# Swaps in a nanobody against a DUF4326 protein

The target was a DUF4326 domain-containing protein from Pseudonocardiaceae.

Target sequence: MIGWSQDELARLELLSAGEPVSVSMRAGVHPRLISWAKSNGLFVRIDRGTKWGNPFVLGRDGDRDTVIERYQHRLACEDSLLAALGELAGKALGCWCAPRRCHGDVLAGILHAGL

Starting nanobody, numbered sequentially along the chain: QVQLQESGGGSVQAGGSLTLSCAASGYTPNIILEGWFRQAPGKENEGVAAIFLPNGGTTYADSVKGRFTISRDNAKDTVYLRMNSLKPEDTAIYYCASFTYSRRTGRANIYWGQGTQVTVSS

Predicted complex (target, then binder):
Amino acid sequence: MIGWSQDELARLELLSAGEPVSVSMRAGVHPRLISWAKSNGLFVRIDRGTKWGNPFVLGRDGDRDTVIERYQHRLACEDSLLAALGELAGKALGCWCAPRRCHGDVLAGILHAGL
Amino acid sequence: QVQLQESGGGSVQAGGSLTLSCAASGYTPNIILEGWFRQAPGKENEGVAAIFLPNGGTTYADSVKGRFTISRDNAKDTVYLRMNSLKPEDTAIYYCASFTYSRRTGRANIYWGQGTQVTVSS
Repeated sequence: MIGWSQDELARLELLSAGEPVSVSMRAGVHPRLISWAKSNGLFVRIDRGTKWGNPFVLGRDGDRDTVIERYQHRLACEDSLLAALGELAGKALGCWCAPRRCHGDVLAGILHAGL
Repeated sequence: QVQLQESGGGSVQAGGSLTLSCAASGYTPNIILEGWFRQAPGKENEGVAAIFLPNGGTTYADSVKGRFTISRDNAKDTVYLRMNSLKPEDTAIYYCASFTYSRRTGRANIYWGQGTQVTVSS
């Protein structure tokens, strides 16, 4: 794993254990991890271009805690999203905000809590 | 397979209180989220409140915040909705739902109760 960051290696360990984890699509943050995940069919986007996106905008719709809480409520009350959560099992969840806390942590946390 | 049994519905005057219960049975260890939904005649199903089993976190629809409280007795696999300061617009069939997810298989499912009627008269 020449050239991989320690953060990328820690996230790879989770993915290799079958745990979903958020990964940043911002340039330079997780480039090797994302390339690896794509090559293994383990990459799924969760940004606003997908049904998984957080429609609540940081700043406009509240601070970070507020927009994440609103996302959590949306997810808990949208049975079609809940029924689809299996699509994210074991996947690298592409977002624009990691390693900062975001809606990706809500999704991963629910999936991690499964037995 | 999870089976859900709601109870506690009924008729009450505006300003009154009711507590709904939903007992889960079957293969309950995979339940990670439970919640209450409601449907009034001619209206879409609305999510009312939910509780995340791993951390006990709760969430509420804006229309019920401060009036309704969700809680769970994990030993009994039973979720509760305490409804205070009830209004006529709270009149609906209330359904509990359990969301299951298996990390081993990656399978997610939603199980629904049969519903319990809540009627709030002015």

All structures and binding changes described here were predicted by computer, and none was measured.

## Arginine in place of Leu33

Arginine in place of Leu33, in the nanobody's CDR1 loop, lowered predicted affinity. The leucine had rested against the target's Ala76 and Leu82, whereas the arginine design could not be placed reliably. A long, charged side chain probably suited that nonpolar patch poorly. The starting nanobody remained the incumbent, the best design so far.

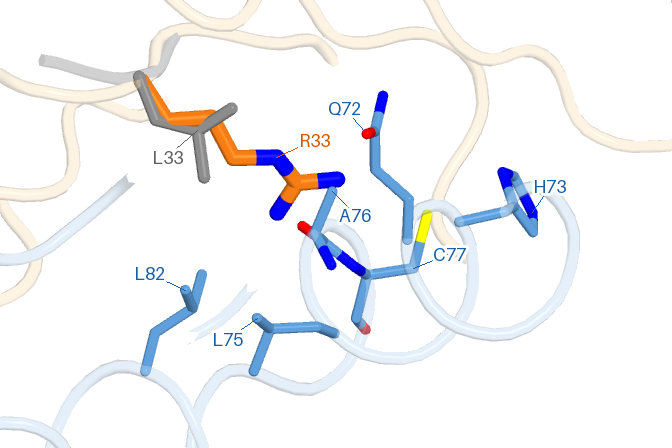
Arginine (orange) in place of Leu33 (gray), overlaid on the earlier design's pose, with target residues including Ala76 and Leu82 in blue. Here and below, any dashes link polar atoms that lie close in one sampled model; the description keeps to bonds found in a majority of the models.

## Tyrosine in place of Arg103

With tyrosine in place of Arg103 in CDR3, computed binding went down. The arginine had formed a salt bridge with target Glu19, lain along the target's C-terminal residues and hydrogen-bonded to the backbone at His112 and Leu115. No dependable structure emerged for the tyrosine design, but losing the charge pair was a plausible cost. Arg103 stayed.

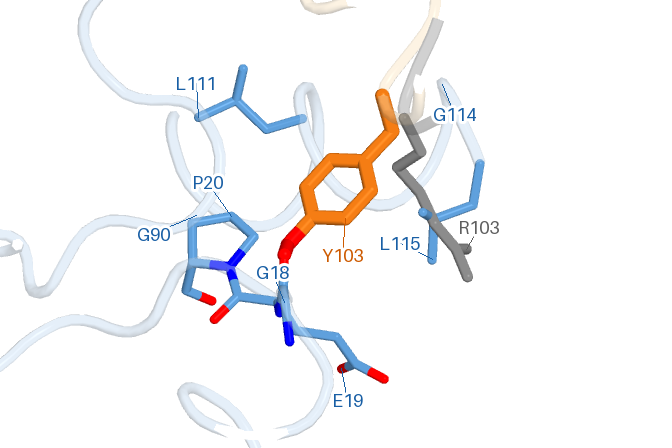
Tyrosine in place of Arg103, with target Glu19, Leu111, Gly114 and Leu115.

## Glycine in place of Phe99

Glycine in place of Phe99, also in CDR3, made a poorer predicted binder and was dropped. The ring had packed against target Leu82 and Leu85, and without it the nanobody's position became uncertain. Removing the whole side chain may have uncovered those leucines or loosened the loop.

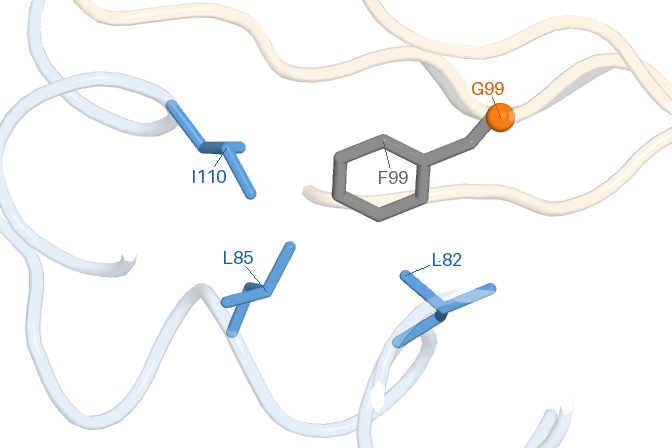
Glycine in place of Phe99, with target Leu82, Leu85 and Ile110.

## Threonine in place of Ile110

Threonine in place of the nanobody's Ile110, in CDR3, raised predicted affinity. Isoleucine had leaned on target Asp79 and Leu82, while threonine hydrogen-bonded to Asp79, suggesting that the carboxylate preferred a polar neighbor. Elsewhere, the backbone of nanobody Gly47 gained a hydrogen bond to target His73, and nanobody Thr59 settled against target Gln72. This design became the incumbent.

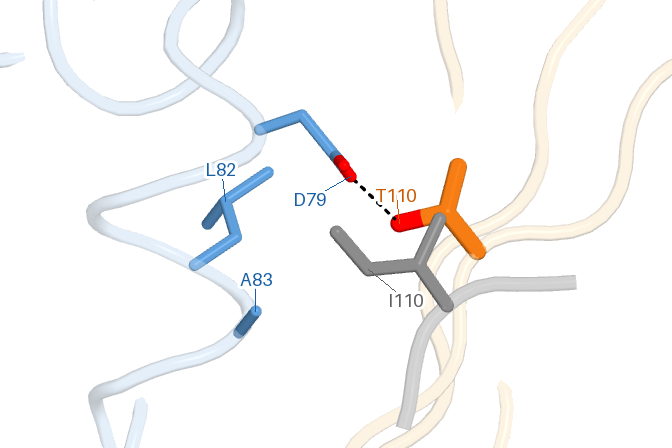
Threonine in place of nanobody Ile110, with target Asp79, Leu82 and Ala83.

## Valine in place of Ile32

Computed binding went up with valine in place of Ile32 in CDR1, and the swap was kept. Both side chains touched target Ile110 and Ala113, and a backbone hydrogen bond between nanobody Arg104 and target Leu115 disappeared. The smaller residue may have fitted more comfortably, but the contacts did not explain the gain.

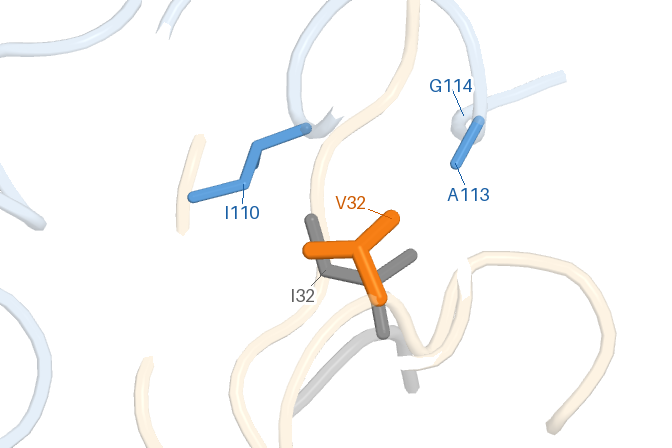
Valine in place of Ile32, with target Ile110, Ala113 and Gly114.

## Phenylalanine in place of Pro54

Phenylalanine in place of Pro54, in CDR2, gave a better predicted binder. Proline had met Gly109 and Ala113 on the target's C-terminal helix; the aromatic ring covered Val106, Gly109 and Ile110. Glycine leaves a shallow hollow on a helix, which a broad ring could plausibly fill. The swap was carried forward, although nanobody Leu33 lost touch with target Leu82.

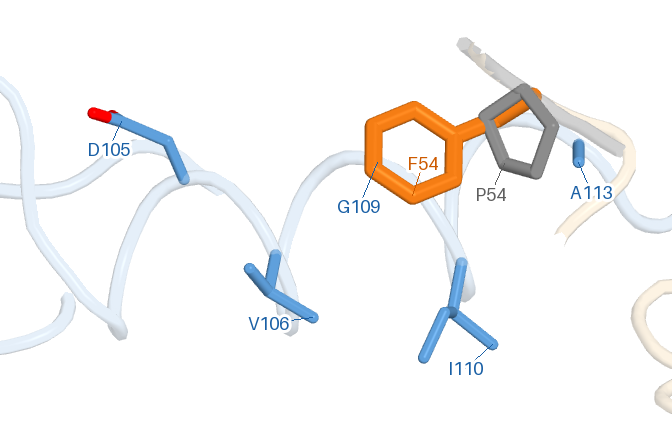
Phenylalanine in place of Pro54, with target Val106, Gly109, Ile110 and Ala113.

## Arginine in place of Tyr101

With arginine in place of Tyr101 in CDR3, predicted affinity was far lower, so the incumbent stood. Tyrosine had sat against target Leu85 and Leu111, spanning two helices. The arginine design had no trustworthy binding geometry. Trading a ring for a charge between these leucines probably disrupted an important hydrophobic contact.

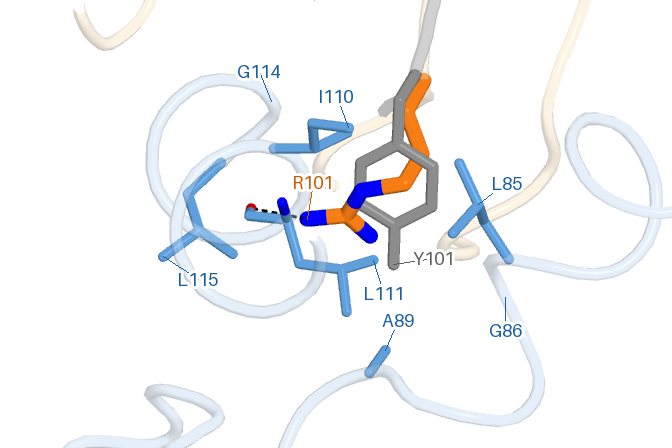
Arginine in place of Tyr101, with target Leu85, Leu111, Gly114 and Leu115.

## Leucine in place of Phe52

Leucine in place of Phe52, in CDR2, sent computed binding sharply down. Phenylalanine had reached target Gln72, Ala76 and Ile110; leucine kept Gln72 and Ile110 but missed Ala76. Being hydrophobic was apparently not enough at a site that rewarded the ring's reach and flat shape. Phe52 was retained.

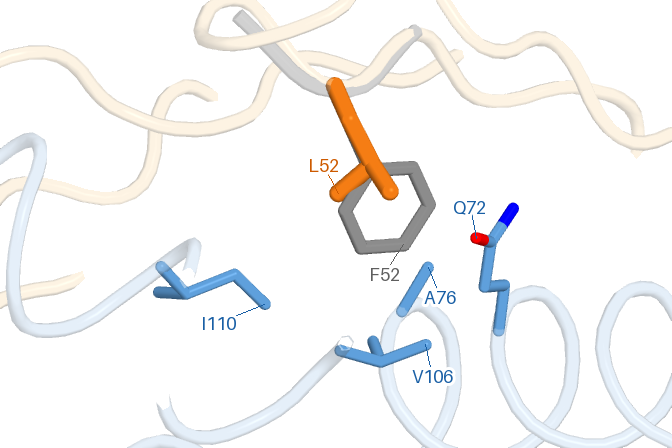
Leucine in place of Phe52, with target Gln72, Ala76, Val106 and Ile110.

## Valine in place of Phe54

The design with valine in place of Phe54 in CDR2 was a poorer predicted binder and was set aside. Valine touched only target Ala113, giving up Val106, Gly109 and Ile110. Nanobody Pro29 also parted from target Leu115, and nanobody Phe52 from target Ala76. A short, branched side chain seemed unable to cover the helix as the ring had.

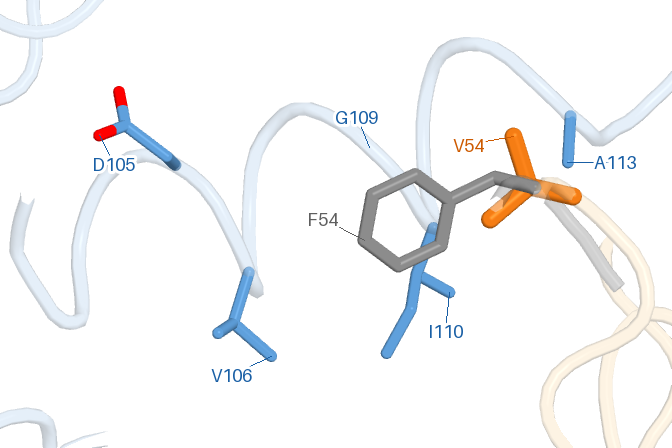
Valine in place of Phe54, with target Val106, Gly109, Ile110 and Ala113.

## Serine in place of both Gly57 and Ala108

Serine in place of Gly57 in CDR2, together with serine in place of Ala108 in CDR3, gave higher predicted affinity. Glycine had lacked a steady partner, whereas Ser57 hydrogen-bonded to target Gln72. Ala108 had packed against target Ala83, while Ser108 only grazed that residue and Leu82. Nanobody Leu33 also regained target Leu82. The new hydrogen bond may have helped, but neither swap was tested alone. Both entered the incumbent.

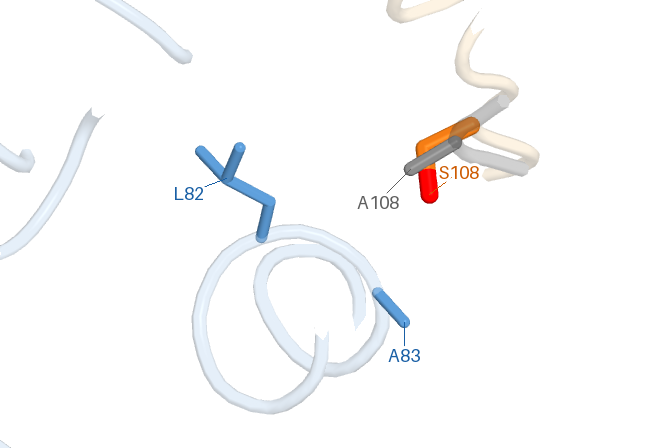
Serine in place of Ala108, with target Leu82 and Ala83.

## Valine in place of Asn30 and histidine in place of Thr59

Valine in place of Asn30 in CDR1 and histidine in place of Thr59 in CDR2 produced a far poorer predicted binder. Asn30 had hydrogen-bonded to the backbone of target Leu115. Thr59 had nestled among target Glu69, Gln72 and His73, with a hydrogen bond to His73. The new complex was too uncertain to interpret. Valine's side chain cannot hydrogen-bond, and histidine may have crowded the helix, but the effects could not be separated. Neither swap was kept.

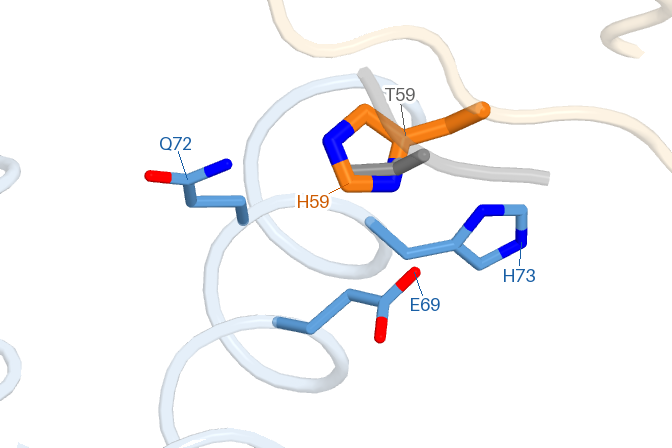
Histidine in place of Thr59, with target Glu69, Gln72 and His73.

## Arginine in place of Thr110

Arginine in place of Thr110 in CDR3 left predicted affinity about the same. In the incumbent, threonine no longer held a steady target contact. Arginine formed a salt bridge with target Asp79 and a hydrogen bond to the backbone of target Ala76. The cost of ordering a flexible side chain and stripping away its water may have offset these bonds. The incumbent kept threonine.

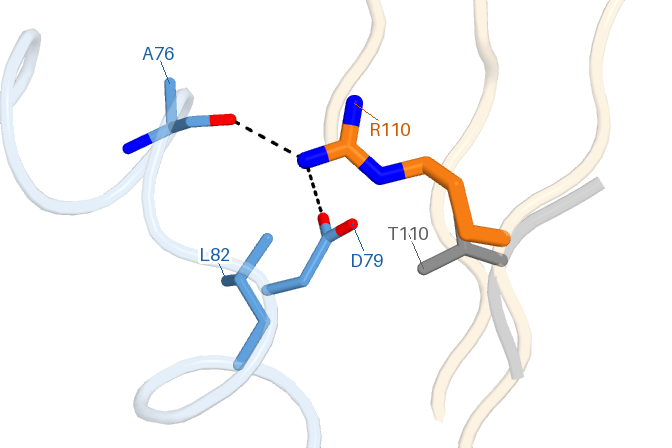
Arginine in place of Thr110, with target Ala76, Asp79 and Leu82.

## Asparagine in place of Phe52

Computed binding went far down with asparagine in place of Phe52 in CDR2, and the swap was discarded. The ring had bridged target Gln72 and Ala76 on one helix and Ile110 on another; with asparagine, no convincing arrangement was found. Together with the leucine result, this suggested that the site needed a large, flat, nonpolar surface.

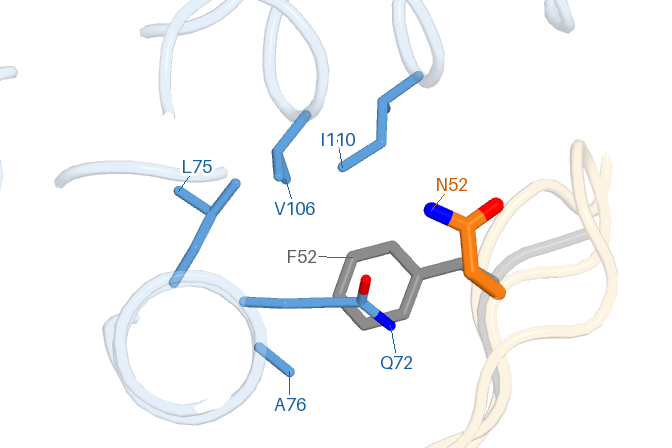
Asparagine in place of Phe52, with target Gln72, Ala76 and Ile110.

## Threonine in place of Gly106

With threonine in place of Gly106 in CDR3, computed binding was essentially unchanged. Glycine had just brushed target Gly86, and threonine rested on Ala89 in a target loop. That added contact was perhaps too peripheral to matter, and the incumbent stayed as it was.

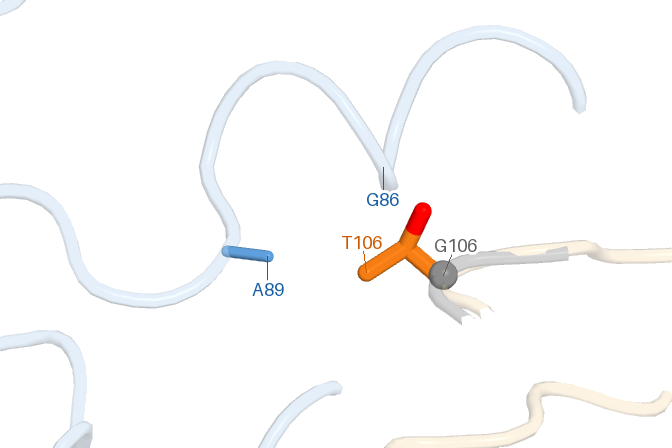
Threonine in place of Gly106, with target Gly86 and Ala89.

## Serine in place of Asn30, valine in place of Phe99 and arginine in place of Thr110

This design put serine in place of Asn30 in CDR1, with valine in place of Phe99 and arginine in place of Thr110 in CDR3, and its predicted affinity was higher. Ser30 only skimmed target Leu115, losing asparagine's hydrogen bond. Val99 held target Leu82 but released Leu85. Arg110 again bonded to target Asp79 and the Ala76 backbone, where threonine had no steady partner.

Nanobody Tyr101 gained packing against target Leu85 and Gly114, plus a backbone hydrogen bond with Leu115. Meanwhile, nanobody Pro29, Leu33 and Arg103 lost packing against target Leu115, Leu82 and His112, respectively. The smaller Val99 may have let Tyr101 settle closer, but no single swap could be credited, and arginine alone had been neutral. All three were carried forward.

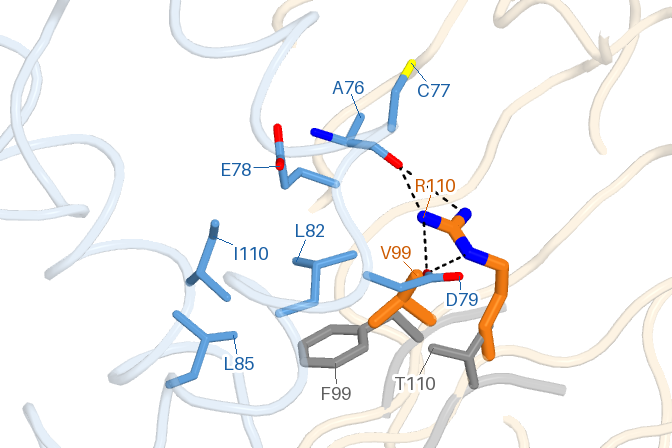
Arginine in place of Thr110 and valine in place of Phe99, with target Ala76, Asp79, Leu82 and Leu85.

## Valine in place of Phe54 and methionine in place of Arg103

Pairing valine in place of Phe54 in CDR2 with methionine in place of Arg103 in CDR3 lowered predicted affinity. Val54 again traded the ring's contacts for target Ala113. Met103 touched target Pro20 and Leu115 and made a backbone hydrogen bond with Gly114, but lacked arginine's salt bridge to Glu19 and its bonds to His112 and Leu115.

Nanobody Phe52 also lost target Ile110, and Tyr101 lost its backbone bond to target Leu115, though Arg110 added packing against target Asp79. Earlier results at both positions suggested that either swap could have hurt. Both were dropped.

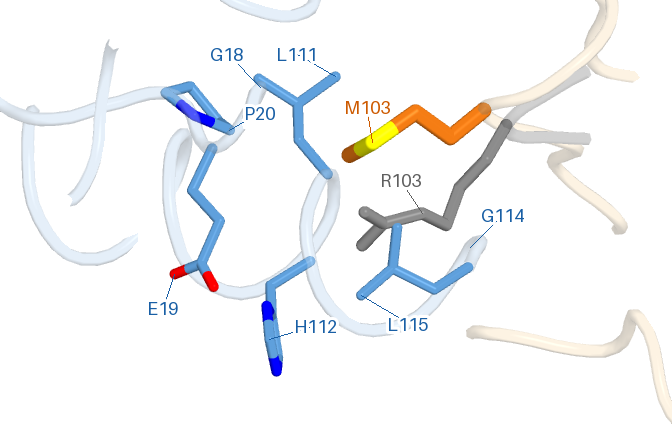
Methionine in place of Arg103, with target Glu19, Pro20, Gly114 and Leu115.

## Asparagine in place of Ser102 and leucine in place of Arg110

Asparagine in place of Ser102 and leucine in place of Arg110, both in CDR3, made a much poorer predicted binder. Position 102 made only glancing contact with target Leu115 before and after. Leu110 lay against target Asp79 without arginine's salt bridge or its bond to the Ala76 backbone. Nanobody Leu33 recovered target Leu82, but framework residues Tyr60 and Lys65 lost their bonds to target Glu69. A nonpolar group beside a carboxylate was a likely cost, echoing the original isoleucine, though Asn102 could have contributed. The incumbent stood.

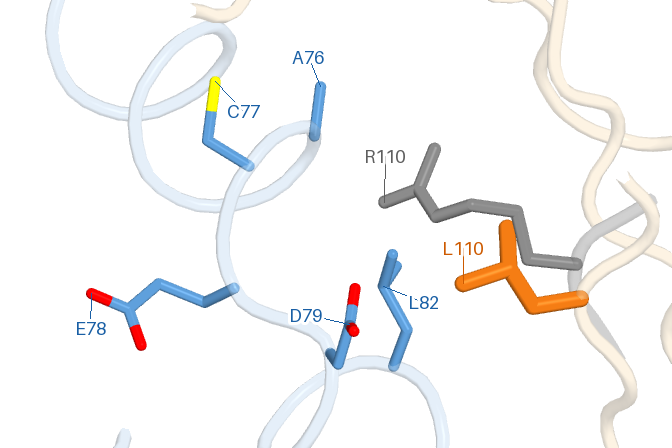
Leucine in place of Arg110, with target Ala76, Asp79 and Leu82.

## Glutamine in place of Ser57

Glutamine in place of Ser57 in CDR2 gave a comparable predicted binder. Serine's hydrogen bond to target Gln72 gave way to a faint touch, suggesting that this bond was not essential. The incumbent kept serine.

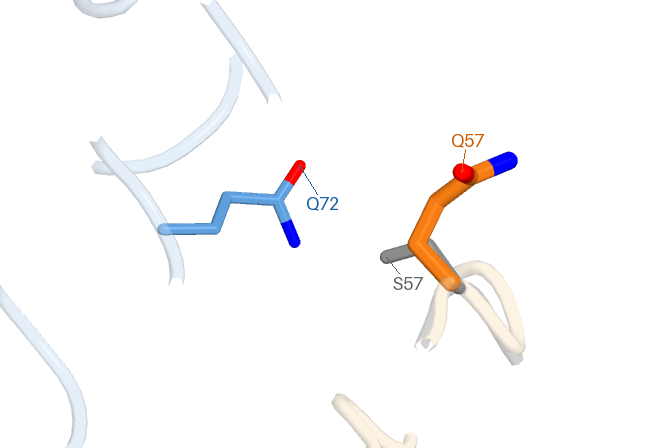
Glutamine in place of Ser57, with target Gln72.

## The best design overall

The last incumbent was a far better predicted binder than the starting nanobody, and its interface was modelled with confidence. It differed from the start by Ser30, Val32, Phe54, Ser57, Val99, Ser108 and Arg110.

Final sequence: QVQLQESGGGSVQAGGSLTLSCAASGYTPSIVLEGWFRQAPGKENEGVAAIFLFNGSTTYADSVKGRFTISRDNAKDTVYLRMNSLKPEDTAIYYCASVTYSRRTGRSNRYWGQGTQVTVSS

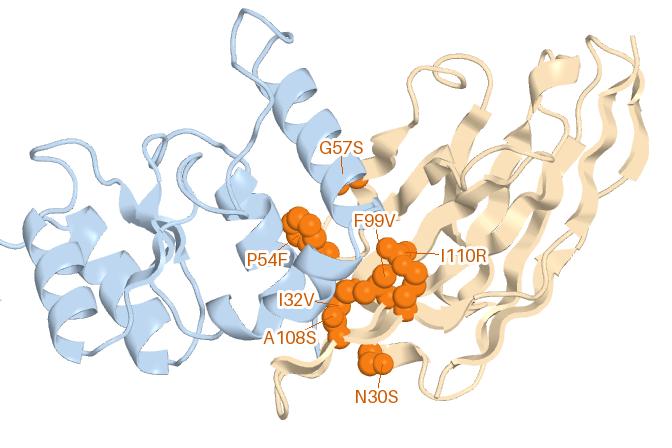
The whole final complex, with the target pale blue, the nanobody pale orange and the side chains that differ from the start as orange spheres.

## What this target wants from a binder

The predictions favored aromatic rings against the target's helices: binder Phe52 across target Gln72, Ala76 and Ile110, binder Phe54 over target Val106, Gly109 and Ile110, and binder Tyr101 against target Leu85 and Leu111. Smaller nonpolar residues served around them, with valine at binder position 32, leucine at 33 and, alongside other swaps, valine at 99.

Near the target's acidic residues, the predictions favored polar or positive partners. Binder Arg103 paired with target Glu19 while holding the target's C-terminal backbone. Binder position 110, beside target Asp79, did about equally well with threonine or arginine. Binder Thr59, Tyr60 and Lys65 supplied polar bonds to target His73 and Glu69, although their individual worth was not tested. Binder positions 57 and 106 tolerated the single swaps tried there.

The predictions argued against shrinking the binder's rings at 52 or 54, putting arginine at 33 or 101, stripping 99 to glycine, or giving up Arg103. Less certainly, they disfavored a nonpolar side chain at 110 and histidine at 59, the latter tried only in a pair. An added contact did not always raise predicted affinity, so each swap is best judged by the whole interface.